Designing a minibinder against a stress-response A/B barrel protein

The surface covered by the binder was a helical stretch of the target, a stress-response A/B barrel domain-containing protein, together with the strand beside it. A methionine, a valine and a proline made a hydrophobic patch there, bordered by positively charged lysines and arginines. All structures and effects described here are computed predictions, unverified by measurement.

Target sequence: MARIVHVVLFQFKSETPESERKELSQKMLRLKTSCIHPTLHRPYITSSVGGLDNSIEGSQDGFTHAFVVEFESQQDRDYYVRHDPAHKAFVSEAMPRLARAHIVDFVPGEL

Starting binder, 94 residues: SEFERLAEIAREDPDALSPAEAKDFMWGLYAEDNLAEIIEELGEDGQRILLRKLLREVPDPGRFDFLVRMLLSRIPDPEIRARFRRAGEEVAAQ

The two are predicted to dock like this:
């Protein structure tokens, strides 16, 4: 099964305080441990990293934070997006504080 | 619960929901395991009514689109997803 890389860019609303942005970003990273496979009953996110944009090109287009999440399979990624209760709870909490998000997924090496 | 109250009104008479209530209902759908069934039960007319109220409450096109896209991400059935996407696009174009 092909690994999936899930790239997420967040733009927090300008009125969202920095402390809340940091807290939500930490909760995003903690999904690696709190998202549990529905039948195997263990964590299924294989990697999750992210942070505050510090790019120098000026091409971030208002996005403030980026995250890169990895899965072993399309099935695990689909479960995460559509069904996982920890992911669902996180998005429900985060969405009121986000102006927008940009998501791009790929299979490494598939060009 | 407040979501259950709003969902009952949405099913019976979506026009009775205020724009703020429509936003709360639409956002609350994100957390529901049966959101696709709820959306399909609303029908084309109900979906448009609620999406128009959502757009009144969230008039920024980017934020409106963001909420709609997040709901779409939780709908596995491609036909239900396509119908709901089309309703959102049509409302945004008006």
């Amino acid at each position: 099964m092909a690994r999936i890389v899930h790239v997420v860019l967040f733009q927090f609303k300008s009125e969202t305080p920095e402390s809340e942005r940091k807290e939500l970003s930490q909760k995003m990273l903690r999904l690696k441990t709190s998202c549990i496979h529905p039948t195997l009953h263990r964590p299924y996110i294989t990697s999750s990293v992210g942070g505050l944009d510090n790019s120098i090109e000026g091409s971030q287009d208002g996005f403030t934070h980026a995250f890169v999440v990895e899965f072993e399979s399309q099935q695990d990624r689909d479960y995460y997006v559509r069904h996982d209760p920890a992911h669902k709870a996180f998005v429900s909490e985060a969405m009121p504080r986000l102006a927008r998000a940009h998501i791009v997924d790929f299979v490494p090496g598939e060009l | 619960s407040e979501f259950e109250r709003l969902a009952e009104i949405a099913r019976e008479d979506p026009d009775a929901l205020s724009p703020a209530e429509a936003k709360d209902f639409m956002w609350g759908l994100y957390a529901e395991d049966n959101l696709a069934e709820i959306i399909e039960e609303l029908g084309e007319d109900g979906q448009r009514i609620l999406l128009r109220k959502l757009l009144r409450e969230v008039p920024d096109p980017g934020r409106f689109d963001f909420l709609v896209r997040m709901l779409l991400s939780r709908i596995p059935d491609p036909e239900i997803r396509a119908r709901f996407r089309r309703a959102g696009e049509e409302v945004a174009a008006q």

From binder helix 2, W27 and Y30 lay against the hydrophobic patch, while A31 and the nearby loop residue D33 made polar contacts with target K88. From helix 5, F66, L67 and M70 gathered around target M95, and S73 and R74 hydrogen-bonded to target R82. Each mutant was made from the best design so far and compared with it, and every change was in the binder.

When W27M and F66D were modeled, the complex was greatly destabilized. Binder W27 had covered target M95 and P96, and F66 had rested among target M95, L98, R100 and A101. The mutant had no reliable placement, so its new contacts were unknown. Burying a carboxylate in place of a phenyl ring is usually costly, and may have been here.

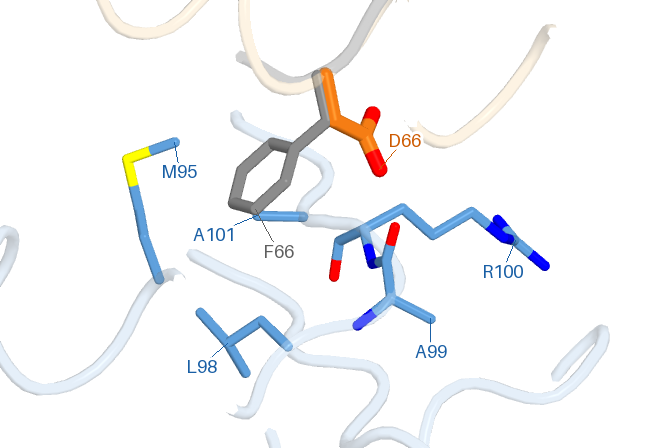
F66D overlaid on the earlier pose near target M95, L98, R100 and A101, with the old side chain gray, the new one orange and target residues blue. Here and below, any dashes link polar atoms that lie close in one sampled model; the text counts only contacts that most of the models share.

Per the predictions, W27M with A31W appeared to compromise binding severely. Binder A31 had been close enough to hydrogen-bond to target K88 through its backbone. Tryptophan may have been too bulky for so close an approach, although no dependable complex emerged to show a clash.

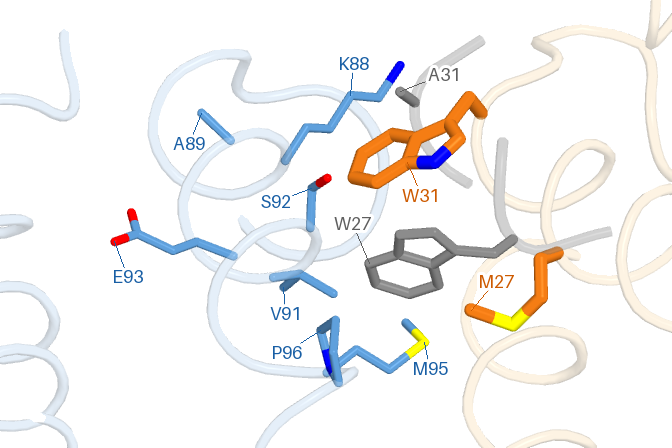
A31W and W27M beside target K88, V91, M95 and P96.

With W27V and Y30M, the binder was predicted to hold the target far less avidly. Binder Y30 had leaned on target K88 and V91, so this pair removed both aromatic contacts of helix 2. The smaller replacements probably covered less surface, but where they sat was uncertain.

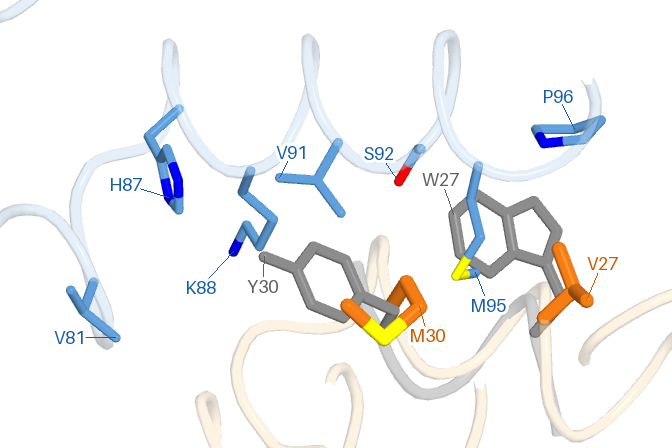
Y30M and W27V with target K88, V91, M95 and P96.

Introduced into the binder, A31V and R63L gave a much lower predicted affinity, with no clear docking position. Binder R63, on helix 5, had touched target K13 and A99. Leucine removed a positive charge near that lysine, but any benefit may have been outweighed by lost contact, or by a branched valine crowding target K88.

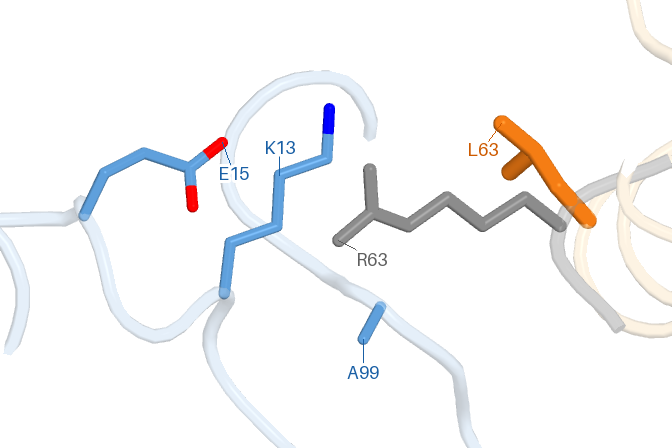
R63L near target K13, E15 and A99.

If I had to sum up the prediction for M70L with R74E, it would be much worse. Binder M70 had touched target M95, and R74 had hydrogen-bonded to the backbone of target R82. Glutamate might have suited nearby target K88, but it cannot donate a hydrogen bond as arginine does, and leucine is less pliable than methionine. With the complex unresolved, either change could have been responsible.

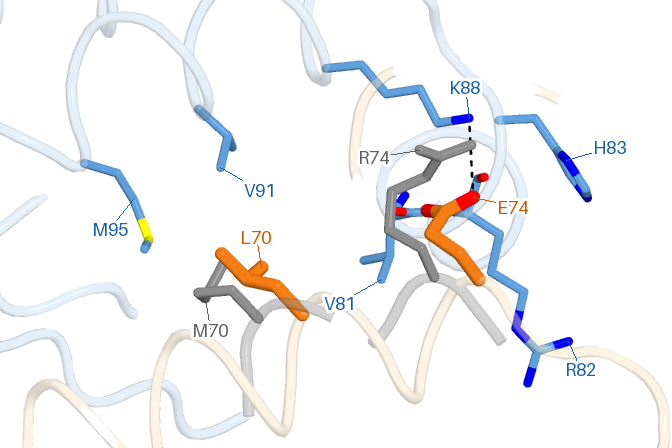
R74E and M70L with target R82, K88, V91 and M95.

Modeling F66Q with L67M left the complex strongly destabilized and its geometry uncertain. Both original side chains had pressed against target M95. Methionine kept binder position 67 hydrophobic, so the polar amide at 66 was the likelier cause, though the two were not separated.

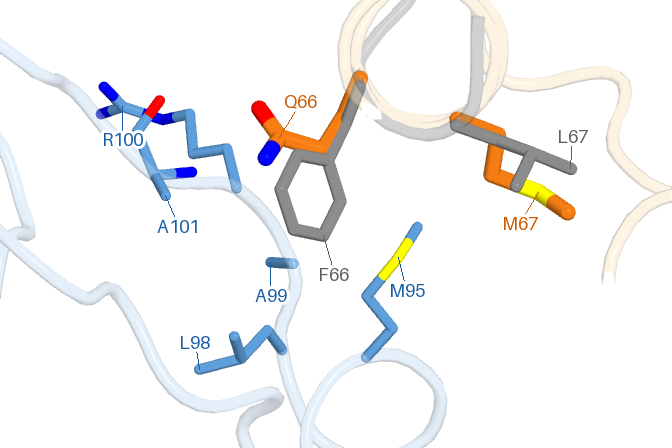
F66Q and L67M overlaid on the earlier pose near target M95, L98, R100 and A101.

In the calculations, R63K with I75F appeared to weaken binding. Lysine retained the positive charge that had sat near target K13, while phenylalanine enlarged a binder loop residue that had only grazed target R82. The mutant could not be placed with confidence, and the old contacts did not explain the loss.

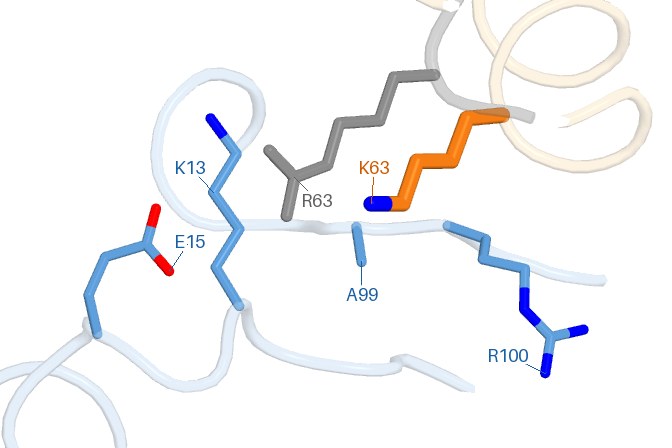
R63K beside target K13, E15, A99 and R100.

With W27F and Y30F, the binder was expected to bind much less avidly. Both positions stayed aromatic, yet no trustworthy arrangement replaced their contacts with target K88, V91, M95 and P96. The breadth of the indole or the tyrosine hydroxyl may have mattered. A conservative change is not necessarily a harmless one.

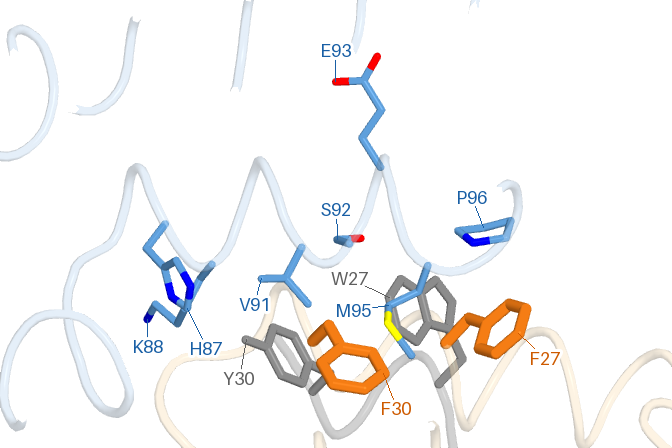
Y30F and W27F with target K88, V91, M95 and P96.

Placed in the binder, Y30Q and R74D sharply reduced the computed affinity and left no settled binding mode. The pair removed the ring lying on target K88 and V91 and the hydrogen bond donor to the backbone of target R82. Presumably these shorter polar side chains could not do the same jobs. The starting design remained the best design so far.

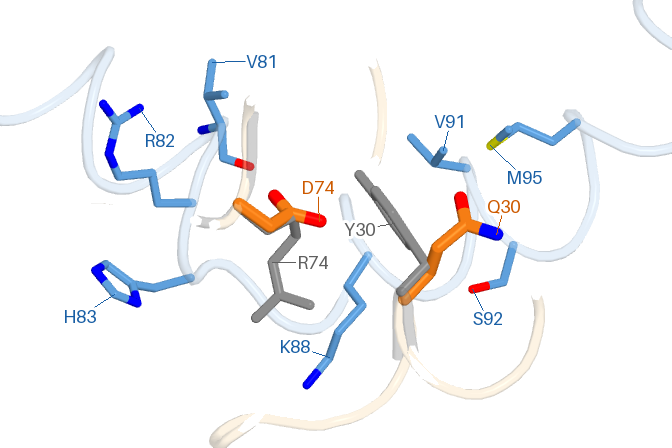
Y30Q and R74D overlaid on the earlier pose near target R82, K88 and V91.

In a word, the prediction for W27M with R63Q was better. Binder M27 covered target M95 and P96 as tryptophan had. Q63 only brushed target K13, L98 and A99, but it no longer put a positive charge beside the lysine. Relief of that repulsion was a plausible reason for the gain, and the result suggested that the earlier W27M mutants had suffered from their partner changes. Both changes were carried forward.

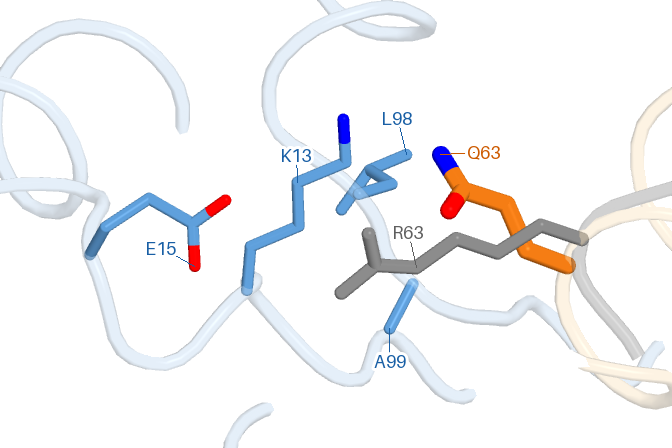
R63Q near target K13, L98 and A99.

When Y30D and A31D were modeled on this new background, the complex was greatly destabilized. Binder Y30 had by now been touching target M95 as well as K88 and V91. Acids near a lysine can look attractive, but losing the ring and stripping water from two carboxylates probably cost more. The new contacts could not be assigned.

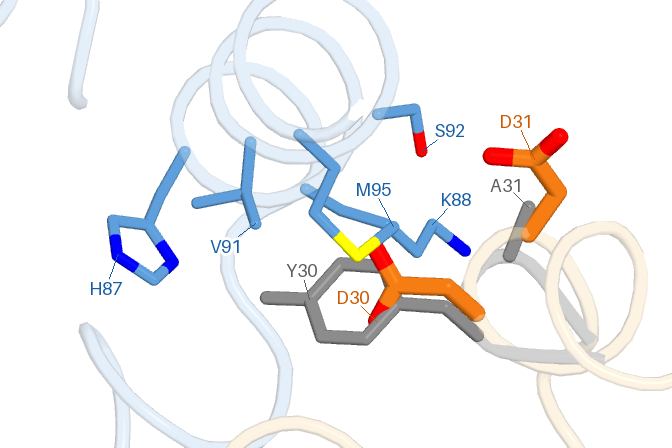
Y30D and A31D overlaid on the earlier pose near target K88, V91 and M95.

According to the modeling, Q63M with F66I appeared to compromise binding badly, leaving the binder without a definite position. Binder Q63 had made only glancing contacts, whereas F66 had reached from target M95 across to the strand. Isoleucine is hydrophobic but branched and shorter, which suggested that the shape of the ring mattered too.

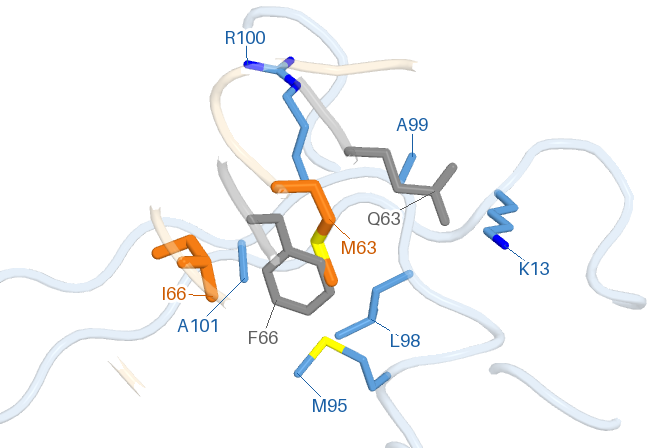
F66I and Q63M with target K13, M95, L98, R100 and A101.

With Y30R and F66M, the binder was predicted to bind far less avidly, and no credible complex was found. Both binder rings flanking target M95 were gone. Arginine may have been repelled by target K88, and a flexible methionine may have been a poor substitute for a flat ring against the target strand.

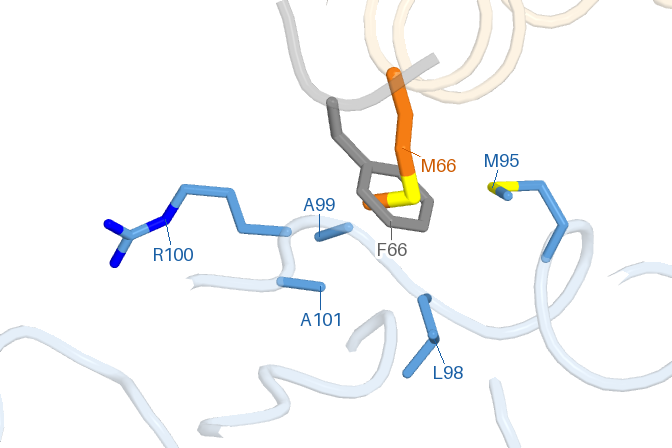
F66M beside target M95, L98, R100 and A101.

Introduced together, P59G and G62D improved the predicted affinity. Binder G62, on helix 5, had scarcely reached target A99 and R100, whereas aspartate lay against R100. Opposite charges probably helped, although no salt bridge was seen. Binder loop position 59 had no consistent target contact before or after, so any contribution from it was likely indirect. This mutant became the best design so far.

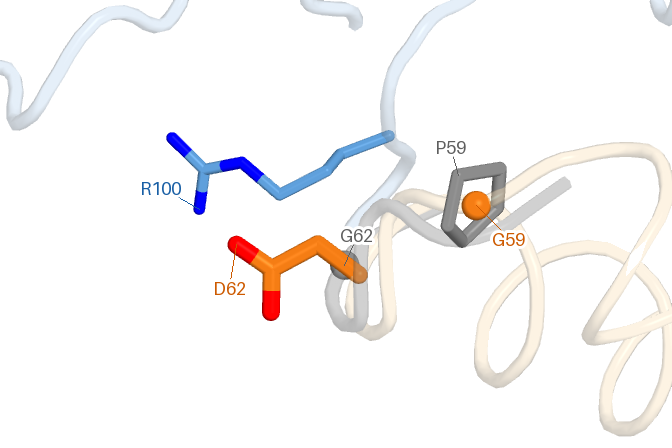
G62D and P59G with target R100.

Summed up briefly, the prediction for Y30H with D33E was far worse. Binder H30 still touched target V91 and M95 but lost the contact tyrosine had made with K88. Binder E33 preserved the salt bridge to that lysine, and M70 gained a contact with target V91. Poorer packing around the lysine may have contributed, though these modest shifts did not fully explain so large a loss.

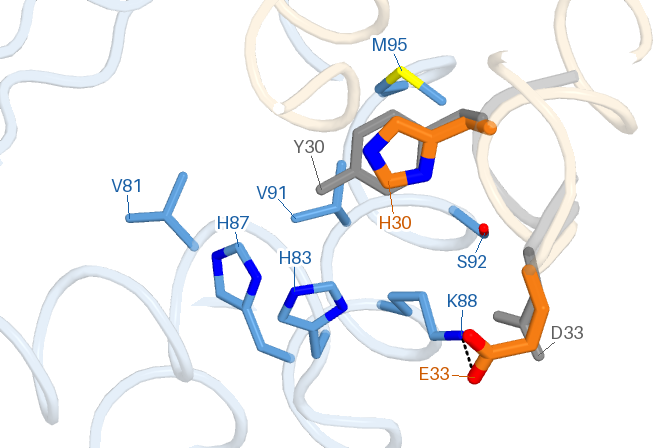
Y30H and D33E near target K88, V91 and M95.

Once M27F and P76W were modeled, the complex was strongly destabilized. Binder F27 kept target P96 but lost M95. In the binder loop, W76 touched target H83 in addition to R82, which proline had already reached, and binder M70 picked up target V91. However, the backbones of binder S73 and I75 lost their hydrogen bonds to target R82. The larger rings may have shifted the binder out of its close fit.

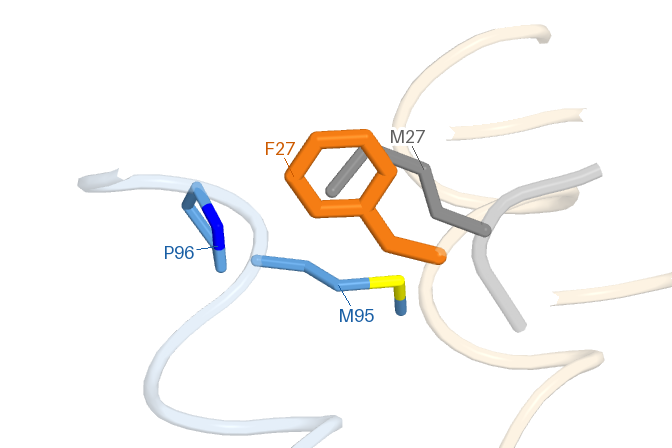
M27F beside target M95 and P96.

Per the predictions, D62G with S73G appeared to compromise binding. Back at glycine, binder position 62 gave up target R100 and merely skimmed A99. Binder G73 made only faint contact with target V81 and R82, and the backbone hydrogen bonds from binder positions 73 and 75 to that arginine disappeared. Glycine may also have loosened helix 5. Neither change was kept.

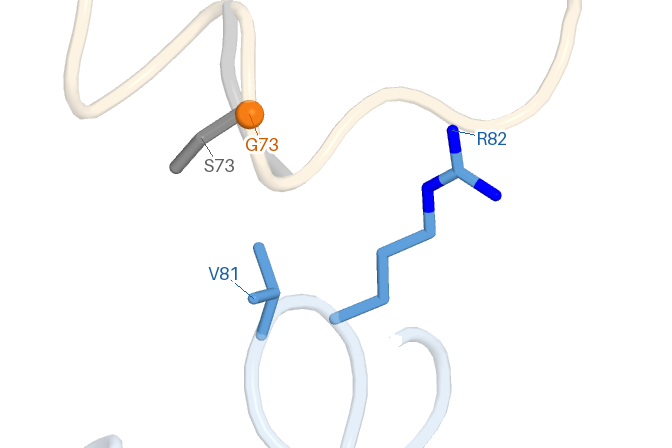
S73G near target V81 and R82.

With R56E and P76E, the binder was expected to bind the target more avidly. Binder E76 kept the contact proline had made with target R82 and added a hydrogen bond to target H83. Position 56, on binder helix 4, made no lasting target contact as either residue, but reversing its charge may have suited this basic surface from a distance. The two contributions were not separated, and both changes were kept.

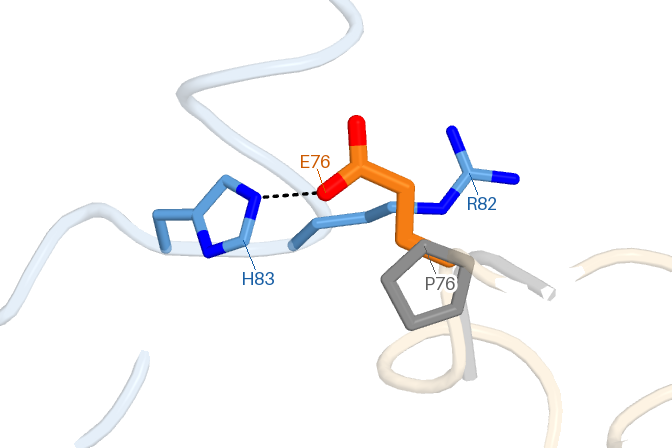
P76E with target R82 and H83.

That mutant was the best design overall. It carried W27M, R56E, P59G, G62D, R63Q and P76E, and was predicted to be far better than the start, with a confidently modeled interface.

Final binder sequence: SEFERLAEIAREDPDALSPAEAKDFMMGLYAEDNLAEIIEELGEDGQRILLRKLLEEVGDPDQFDFLVRMLLSRIEDPEIRARFRRAGEEVAAQ

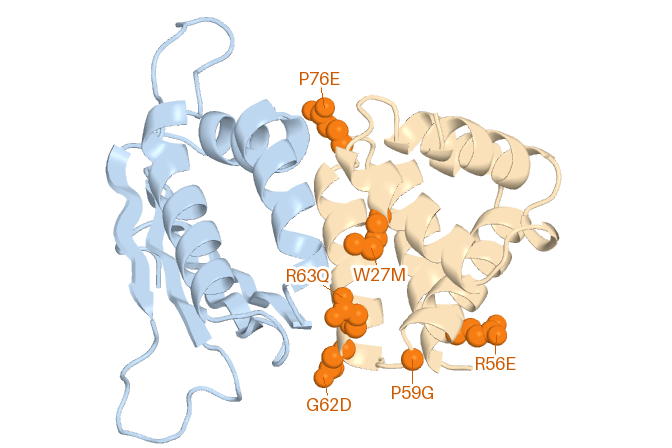
The whole final complex, with the target pale blue, the binder pale orange and side chains that differ from the start as orange spheres.

The predictions favored a closely fitted hydrophobic center around target M95, supplied by binder M27, Y30, F66 and M70. Every mutant that replaced Y30 or F66 fared far worse, even with similar side chains, so those rings looked the most worth preserving, although changes always came in pairs. Binder position 27 accepted methionine or tryptophan. The best designs also kept a small A31 and an acidic D33 facing target K88, and binder R74 bonded to the backbone of target R82.

Around that center, the predictions favored neutral or acidic partners for the target's basic rim: binder Q63 near target K13, D62 against target R100, and E76 beside target R82 and H83. Negative charge was not welcome everywhere, since mutants with acids at binder positions 30, 31, 66 or 74 all fared far worse. The other things to avoid, on this evidence, were extra bulk at binder position 31, glycines in place of contacting residues on helix 5, and large rings that gained new contacts at the expense of existing ones.